# Changing an antibody's side chains against a bacterial carrier domain

The surface this antibody Fv covers is a patchwork of helices and connecting loops on a bacterial carrier domain-containing protein, with both polar and hydrophobic side chains on show. Each round below changes the incumbent, the best design so far, and compares the variant with it. All structures and binding effects here come from computation, and none is a laboratory measurement.

Target sequence: MTDAQKTAALEIMDLFKQAIWEVDQKQLDDLELNHQISSLGIDSVAMLEVIGFLEDELEIHLPDEMLANVKTVGDLAMAVSKVRAAA

Starting antibody: VH: QVQLVQSGAEVKKPGASVKVSCKASGYTSTSYVMHWVRQAPGQGLEWMGETNALYDYTTYNEKFKGKATMTRDTSTSTAYMELSSLRSEDTAVYYCTIDANKIPALAYWGQGTLVTVSS VL: DIVMTQTPLSLSVTPGQPASISCRSSQSLLQFLGTNWLEWYLQKPGQSPKLLIYKASNRASGVPDRFSGSGSGTDFTLKISRVEAEDVGVYYCFQSFDDPYTFGQGTKLEIK

Structure prediction before any mutation:
Amino acid sequence: MTDAQKTAALEIMDLFKQAIWEVDQKQLDDLELNHQISSLGIDSVAMLEVIGFLEDELEIHLPDEMLANVKTVGDLAMAVSKVRAAA
Amino acid sequence: QVQLVQSGAEVKKPGASVKVSCKASGYTSTSYVMHWVRQAPGQGLEWMGETNALYDYTTYNEKFKGKATMTRDTSTSTAYMELSSLRSEDTAVYYCTIDANKIPALAYWGQGTLVTVSS
Amino acid sequence: DIVMTQTPLSLSVTPGQPASISCRSSQSLLQFLGTNWLEWYLQKPGQSPKLLIYKASNRASGVPDRFSGSGSGTDFTLKISRVEAEDVGVYYCFQSFDDPYTFGQGTKLEIK
């Protein structure tokens, strides 16, 4: 994995934190790419709204089959990066 | 085809250390997660942790923090797990297993390495 | 930690008859898009574990269609429609939803 890919992933992680704050008013100061999304204290409805926020902000669509394999923050960041590169 | 070949059985005394290797072949992606699973004699399976090659991090089951150290050498496609301060309770078969890219599950397993700790 | 509880812990089955194994998790394994991070493994005597089912209901490559997985959330079932001699071993459910990932206790299947 290149340094550019890591930088892009970290930028997407920061946007993810912003989305969680906007949707659920939850502040995640110490989030890392290896953290499990399931452990963030965010229910399924809120998480879908967070995904929608990311899609709107980045003007992308994240296919369900891609999101179905997401476990960590890093997995989400890579899914976003793949969709943006294909656009 | 993906194959995981582990180092051979080890017999150790309490207090010693052991390093188990797991060489992966037939895998064409650098984006894989190597897991370690142990099985004490006559017992079930227990997940110990994982190394993520994409993000260069390791996640340990808290139970094994300080006991196990998981590393890898990407130039040889070999993962390692070192167990320190061995006790008789550490006697087990230790497996390496890889999450497949298109099947997000423990799809490929090594043959297991028996580590026996006895005085 | 998510506790995975299997029932029964032992099965003795006449060849050709069905078998069913239950797995319950202490919390939901349902991902935000409805994916259940639940897997089934078979460990035949003297062998490494082998993947049977992933995402609760998907058969892994090479697994006979007599094996099926079902369930969602906290209740999952592995069914074998007609047990064969080669199915002998210990069956484990496994959650890969939240760390630490955890196995059930195992269910030993024998032929009588």

Residues are numbered sequentially along each chain, not by an antibody numbering scheme.

## Round 1: heavy-chain Y57→F

Heavy-chain Y57, in CDR-H2, rests against target N34, and phenylalanine removes its hydroxyl. Predicted binding is about the same, so the incumbent stays. F57 touches target L33 and N34, while heavy-chain L54 loses target M1. The hydroxyl appears dispensable.

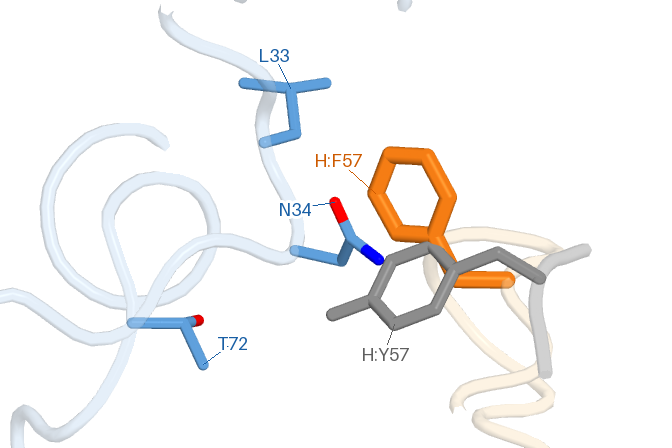
Heavy-chain Y57→F, with the old side chain in gray, the new one in orange and target L33, N34 and T72 in blue. Throughout, dashed lines are the polar contacts of just the one model drawn; some don't hold up in repeat predictions, and the text doesn't count them.

## Round 2: heavy-chain D56→S

Heavy-chain D56, in CDR-H2, has no lasting contact with the target. With serine in its place, computed binding holds level and the change is dropped. Serine makes no stable contact either, so the charge here seems to matter little.

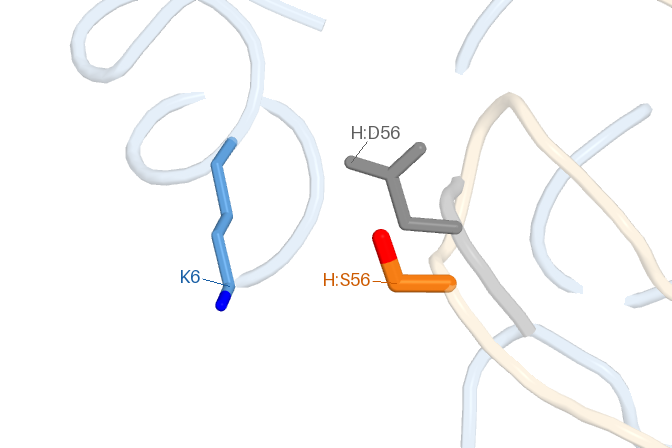
Heavy-chain D56→S, shown with target K6.

## Round 3: heavy-chain P104→Y

Heavy-chain P104, in CDR-H3, only grazes target N69 and now becomes tyrosine. The predicted effect is neutral, and proline stays. Y104 lies more fully against target N69, which shows that added contact need not improve a prediction.

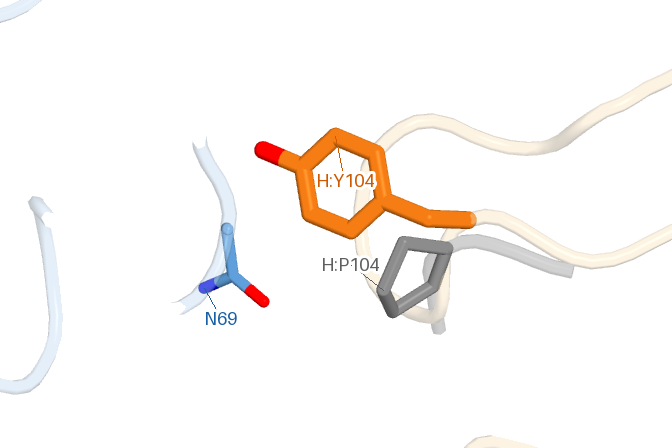
Heavy-chain P104→Y beside target N69.

## Round 4: heavy-chain Y57→W

Heavy-chain Y57, lying against target N34, becomes the larger tryptophan. The variant matches the incumbent in silico and is set aside. W57 spans target L33, N34 and T72, and heavy-chain Y55 gains a hydrogen bond to target D75, but heavy-chain L54 loses target M1. The three aromatic residues seem interchangeable here.

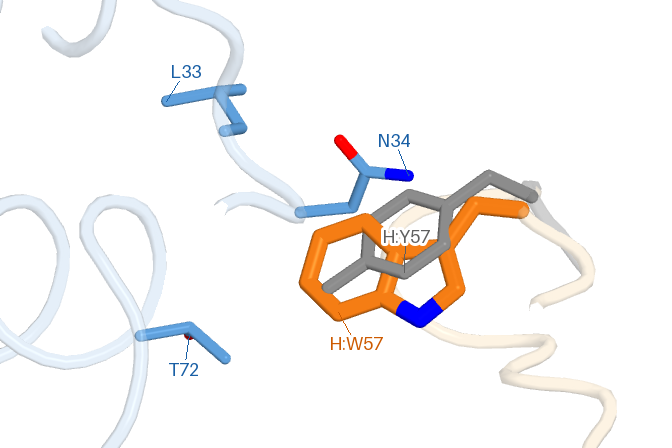
Heavy-chain Y57→W with target L33, N34 and T72.

## Round 5: heavy-chain Y55→K

Heavy-chain Y55, in CDR-H2, sits against target M1, L33, G74 and M78 and hydrogen-bonds to the backbone of that glycine. The lysine variant is predicted to bind worse, so tyrosine stays. K55 finds no lasting partner, although light-chain F32 picks up target L48. A flexible, charged chain is probably a poor substitute for a ring on this largely nonpolar patch.

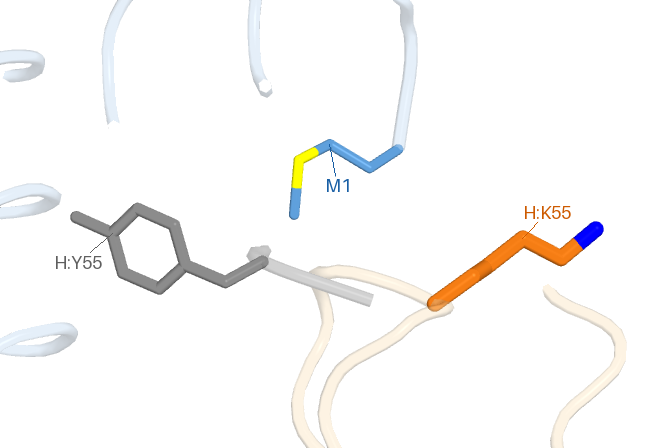
Heavy-chain Y55→K near target M1, with the old binder laid onto the new pose.

## Round 6: light-chain L33→A

Light-chain L33, in CDR-L1, touches target D64 and L67. When it is trimmed to alanine, computed binding goes up, and the variant becomes the incumbent. A33 meets target L67 and A68, and neighboring light-chain F32 now reaches target L67 and V70. Removing bulk may let the loop settle closer and seat that ring better.

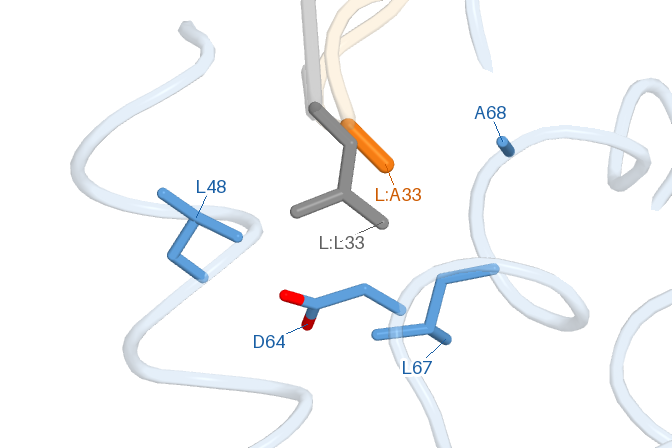
Light-chain L33→A with target L48, D64, L67 and A68.

## Round 7: light-chain F32→Q

Light-chain F32, in CDR-L1, nestles among target S44, M47, I51, L67 and V70. With glutamine there, predicted binding is far weaker, and the change is discarded. The variant cannot be placed reliably on the target, so its contacts are unknown. A polar amide probably cannot replace the ring in this hydrophobic pocket.

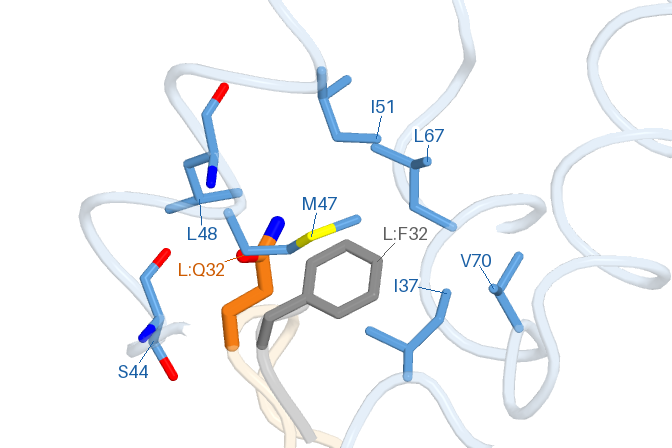
Light-chain F32→Q laid onto the earlier design's pose, among target I37, S44, M47, L48, I51, L67 and V70.

## Round 8: light-chain F97→Y

Light-chain F97, in CDR-L3, leans on target S38 and hydrogen-bonds to it through its own backbone. Tyrosine leaves computed binding essentially unchanged, and the incumbent stands. Y97 makes the same contacts, with no evident partner for its hydroxyl.

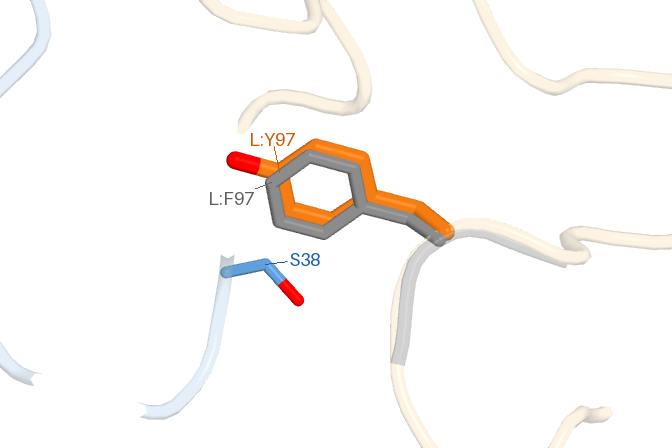
Light-chain F97→Y beside target S38.

## Round 9: light-chain D99→R

Light-chain D99, in CDR-L3, just brushes target Q36, and arginine reverses its charge. The variant outperforms the incumbent in silico and replaces it. R99 hydrogen-bonds to the backbone of target N34, lies along target Q36 and bonds to that glutamine through its own backbone. No salt bridge appears, so reach and hydrogen-bond donors are the likely advantages.

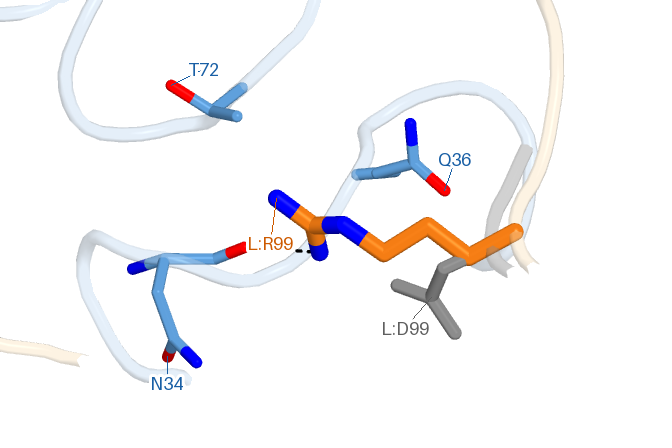
Light-chain D99→R with target N34, Q36 and T72.

## Round 10: heavy-chain S31→D, L54→W and N101→R; light-chain F97→Y

Heavy-chain S31 (CDR-H1) and N101 (CDR-H3) have no regular target partners, heavy-chain L54 (CDR-H2) touches target M1, and light-chain F97 contacts target S38. The predicted effect of changing all four is positive, making this the new incumbent.

Heavy-chain W54 spreads over target M1, Q5 and M78, heavy-chain R101 forms a salt bridge with target D75, and heavy-chain D31 skims target M78. Light-chain Y97 adds a backbone hydrogen bond to target Q36. Elsewhere, heavy-chain Y57 gains target L33, and light-chain F32 loses target V70. The broad ring and the charge pair are plausible contributors, especially as light-chain F97→Y was neutral alone, but no single change can be credited.

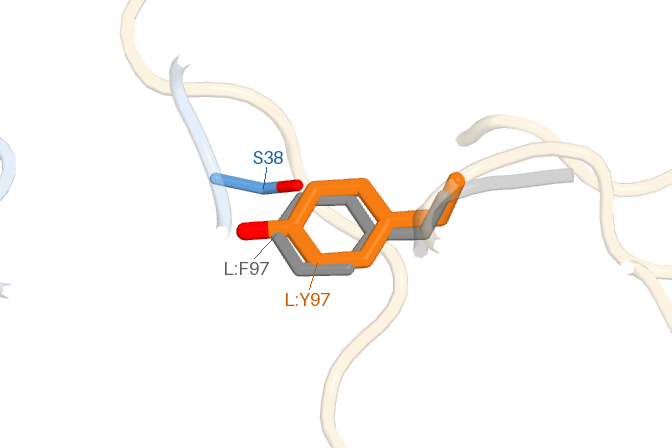
Light-chain F97→Y, shown with target S38.

## Round 11: light-chain Q31→Y

Light-chain Q31, in CDR-L1, hydrogen-bonds to the backbone of target L67 and V70 and touches target A68. With tyrosine, computed binding goes down, so glutamine stays. Y31 contacts target I37, S38, V70 and K71 and bonds to the backbone of the last two. However, the bond to target L67 disappears, as does the one from light-chain D98 to target S38. The ring may disturb a polar network that the slimmer amide fits.

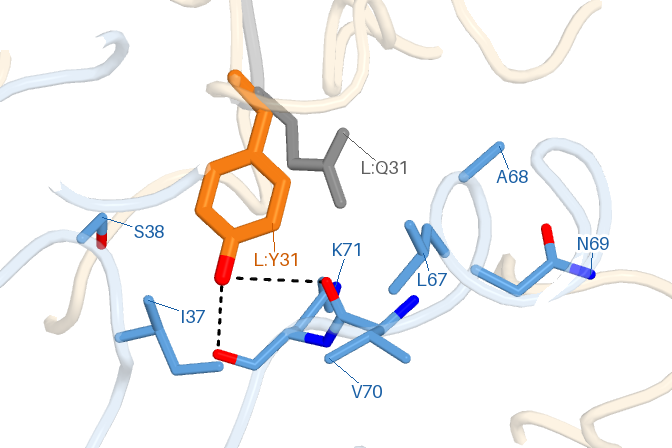
Light-chain Q31→Y with target I37, S38 and L67 through K71.

## Round 12: heavy-chain K102→S

Heavy-chain K102, in CDR-H3, makes no persistent contact with the target. The serine variant is predicted to bind about as well and is not kept. S102 is equally unengaged, which probably explains the tie.

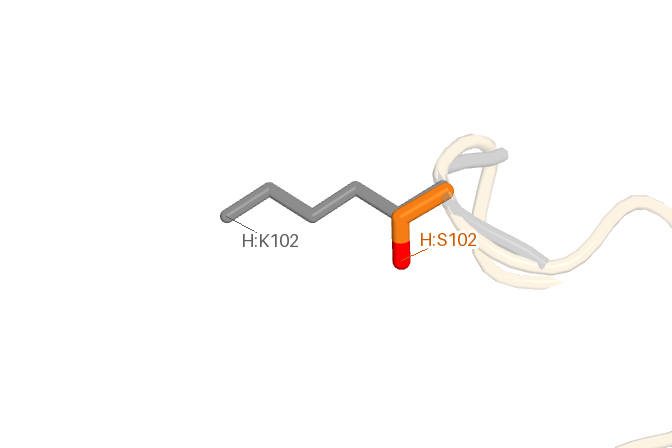
Heavy-chain K102→S, with no target residue close enough to draw.

## Round 13: light-chain F32→K

Light-chain F32, now surrounded by target I37, S44, M47, L48, I51 and L67, becomes lysine. The variant underperforms by a wide margin in silico and is rejected. K32 touches only target D43 and S44. Heavy-chain Y55 and light-chain Q31 lose their bonds to target G74 and L67, respectively, and heavy-chain W54 leaves target M1. A new salt bridge from heavy-chain D31 to target K82 does not compensate. As with glutamine, losing a hydrophobic anchor is the likely cause.

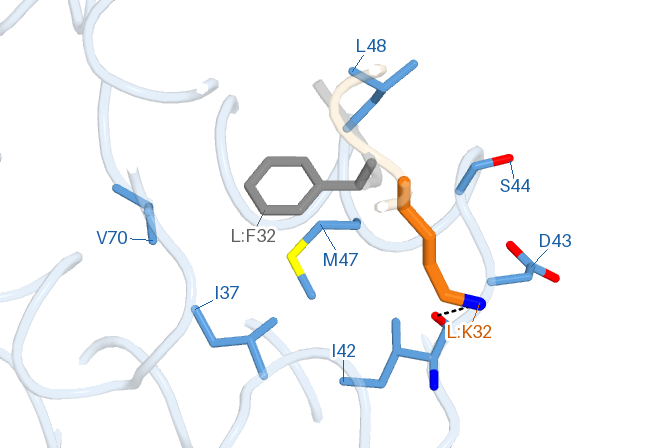
Light-chain F32→K with target I37, I42, D43, S44, M47, L48 and V70.

## Round 14: light-chain D98→E

Light-chain D98, in CDR-L3, hydrogen-bonds to target S38, and glutamate lengthens it by one carbon. The predicted effect is negligible, so aspartate remains. E98 only skims target Q36, S38 and S39, while light-chain F32 regains target V70. Either the lost bond is worth little or that gain offsets it.

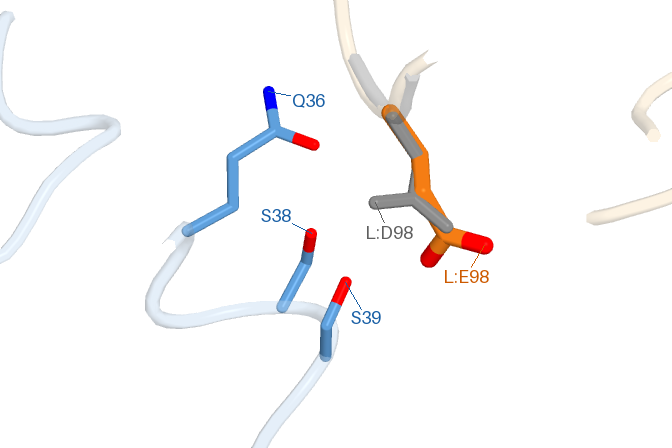
Light-chain D98→E near target Q36, S38 and S39.

## Round 15: heavy-chain Y57→D

Heavy-chain Y57, which covers target L33 and N34, becomes aspartate. Predicted binding is weaker, and the incumbent holds. D57 hydrogen-bonds to target N34 but leaves target L33, and heavy-chain T59 loses its bond to target N34. Heavy-chain Y55 now touches that asparagine and trades its bond to target G74 for one to target T72. Since phenylalanine and tryptophan were tolerated, this position seems to prefer a ring.

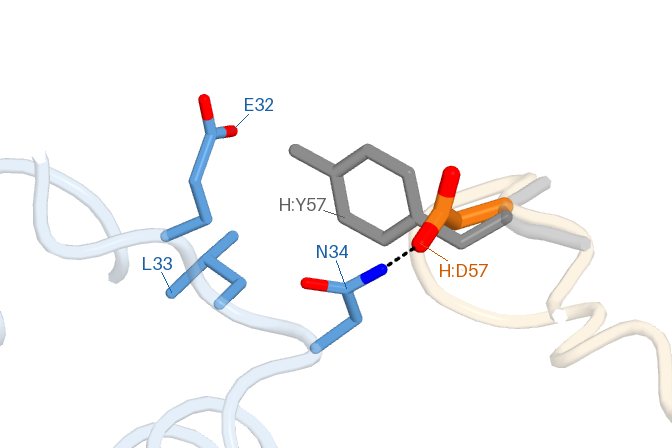
Heavy-chain Y57→D with target E32, L33 and N34.

## Round 16: heavy-chain Y55→H; light-chain A33→V, K55→R and R99→M

Heavy-chain Y55 engages target M1, L33 and G74. In the light chain, A33 touches target L67, K55 (CDR-L2) bonds to target N69, and R99 bonds to target N34 and Q36. With all four changed, computed binding goes down sharply, and none is kept.

Heavy-chain H55 touches target M1, L33 and N34 but lacks the bond to target G74. Light-chain M99 rests on target Q36 without hydrogen bonds, light-chain V33 adds target A68, and light-chain R55 still bonds to target N69. Other contacts shift too, with light-chain F32 losing target I37. The missing hydrogen bonds may account for the drop, but the changes cannot be separated.

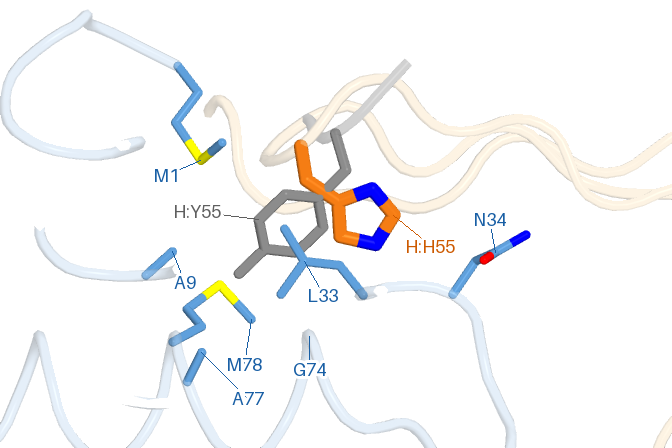
Heavy-chain Y55→H with target M1, A9, L33, N34, G74, A77 and M78.

## Round 17: heavy-chain W54→L; light-chain L30→V, Q31→N and R99→D

Heavy-chain W54 covers target M1, Q5 and M78. In the light chain, L30 (CDR-L1) has no regular partner, Q31 bonds to target L67 and V70, and R99 bonds to target N34 and Q36. The combined variant is predicted to bind far worse, so the incumbent stays.

Heavy-chain L54 keeps target M78 and bonds to target M1 backbone to backbone, but loses target Q5. In the light chain, V30 stays unengaged, N31 bonds only to target V70, D99 hardly reaches target Q36, and S96 loses a bond to target K71. Undoing round 9 probably contributes, and the other shortened side chains may add to the loss.

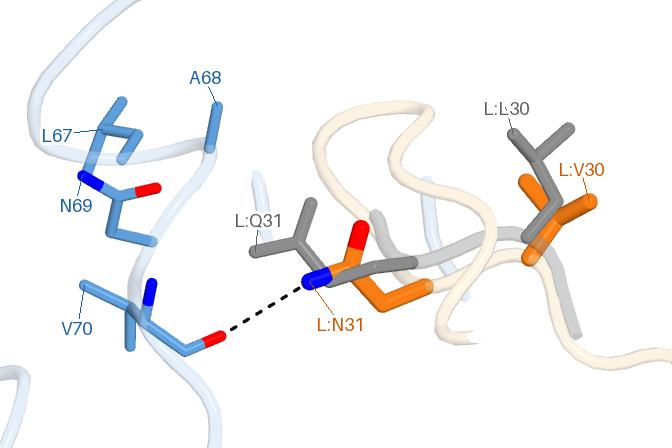
Light-chain Q31→N and L30→V with target L67, A68, N69 and V70.

## Round 18: light-chain Y97→H

Light-chain Y97 lies against target S38 and uses its backbone to bond to target Q36 and S38. Histidine performs about equally in silico and is not adopted. H97 keeps only the bond to target Q36, while light-chain F32 regains target V70. The choice of ring seems to matter little here.

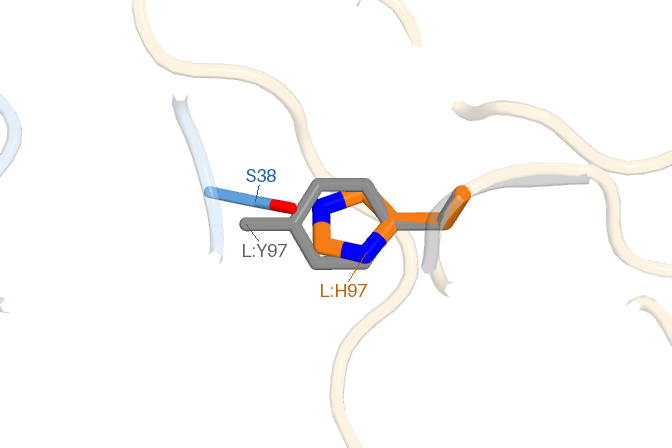
Light-chain Y97→H beside target S38.

## The final design

The best design is the one from round 10, predicted to bind far better than the start. It carries heavy-chain S31→D, L54→W and N101→R with light-chain L33→A, F97→Y and D99→R, and its interface is modelled with confidence.

Final antibody: VH: QVQLVQSGAEVKKPGASVKVSCKASGYTSTDYVMHWVRQAPGQGLEWMGETNAWYDYTTYNEKFKGKATMTRDTSTSTAYMELSSLRSEDTAVYYCTIDARKIPALAYWGQGTLVTVSS VL: DIVMTQTPLSLSVTPGQPASISCRSSQSLLQFAGTNWLEWYLQKPGQSPKLLIYKASNRASGVPDRFSGSGSGTDFTLKISRVEAEDVGVYYCFQSYDRPYTFGQGTKLEIK

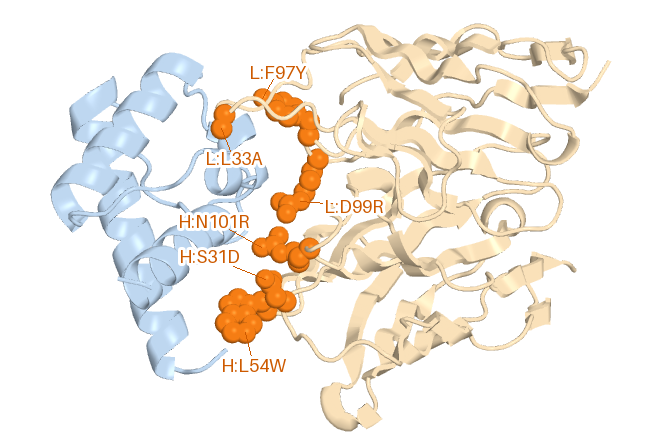
The final complex, with the target in pale blue, the binder in pale orange and side chains that differ from the start as orange spheres.

## What this target wants from a binder

The predictions favor rings on two nonpolar patches. Light-chain F32 fills the pocket around target M47, I51 and L67, apparently helped by a small neighbor at light-chain position 33. Heavy-chain Y55 and an aromatic residue at heavy-chain position 57 cover the region around target M1, L33 and G74. Heavy-chain W54 and R101 extend that site to target Q5 and D75, though they are supported only as part of a group.

Between the patches, the predictions favor hydrogen-bonding side chains that reach the target backbone: light-chain Q31 for target L67 and V70, and light-chain R99 for target N34. Light-chain W37, S96 and Y101 also line the interface but are untested. Heavy-chain positions 56, 102 and 104 and light-chain positions 97 and 98 tolerate the single changes tried, without gain.

Above all, the predictions argue against a polar or charged residue at light-chain position 32. They also disfavor trading the rings at heavy-chain positions 55 and 57 for charges, placing a bulky ring at light-chain position 31, or leaving a short acid at light-chain position 99.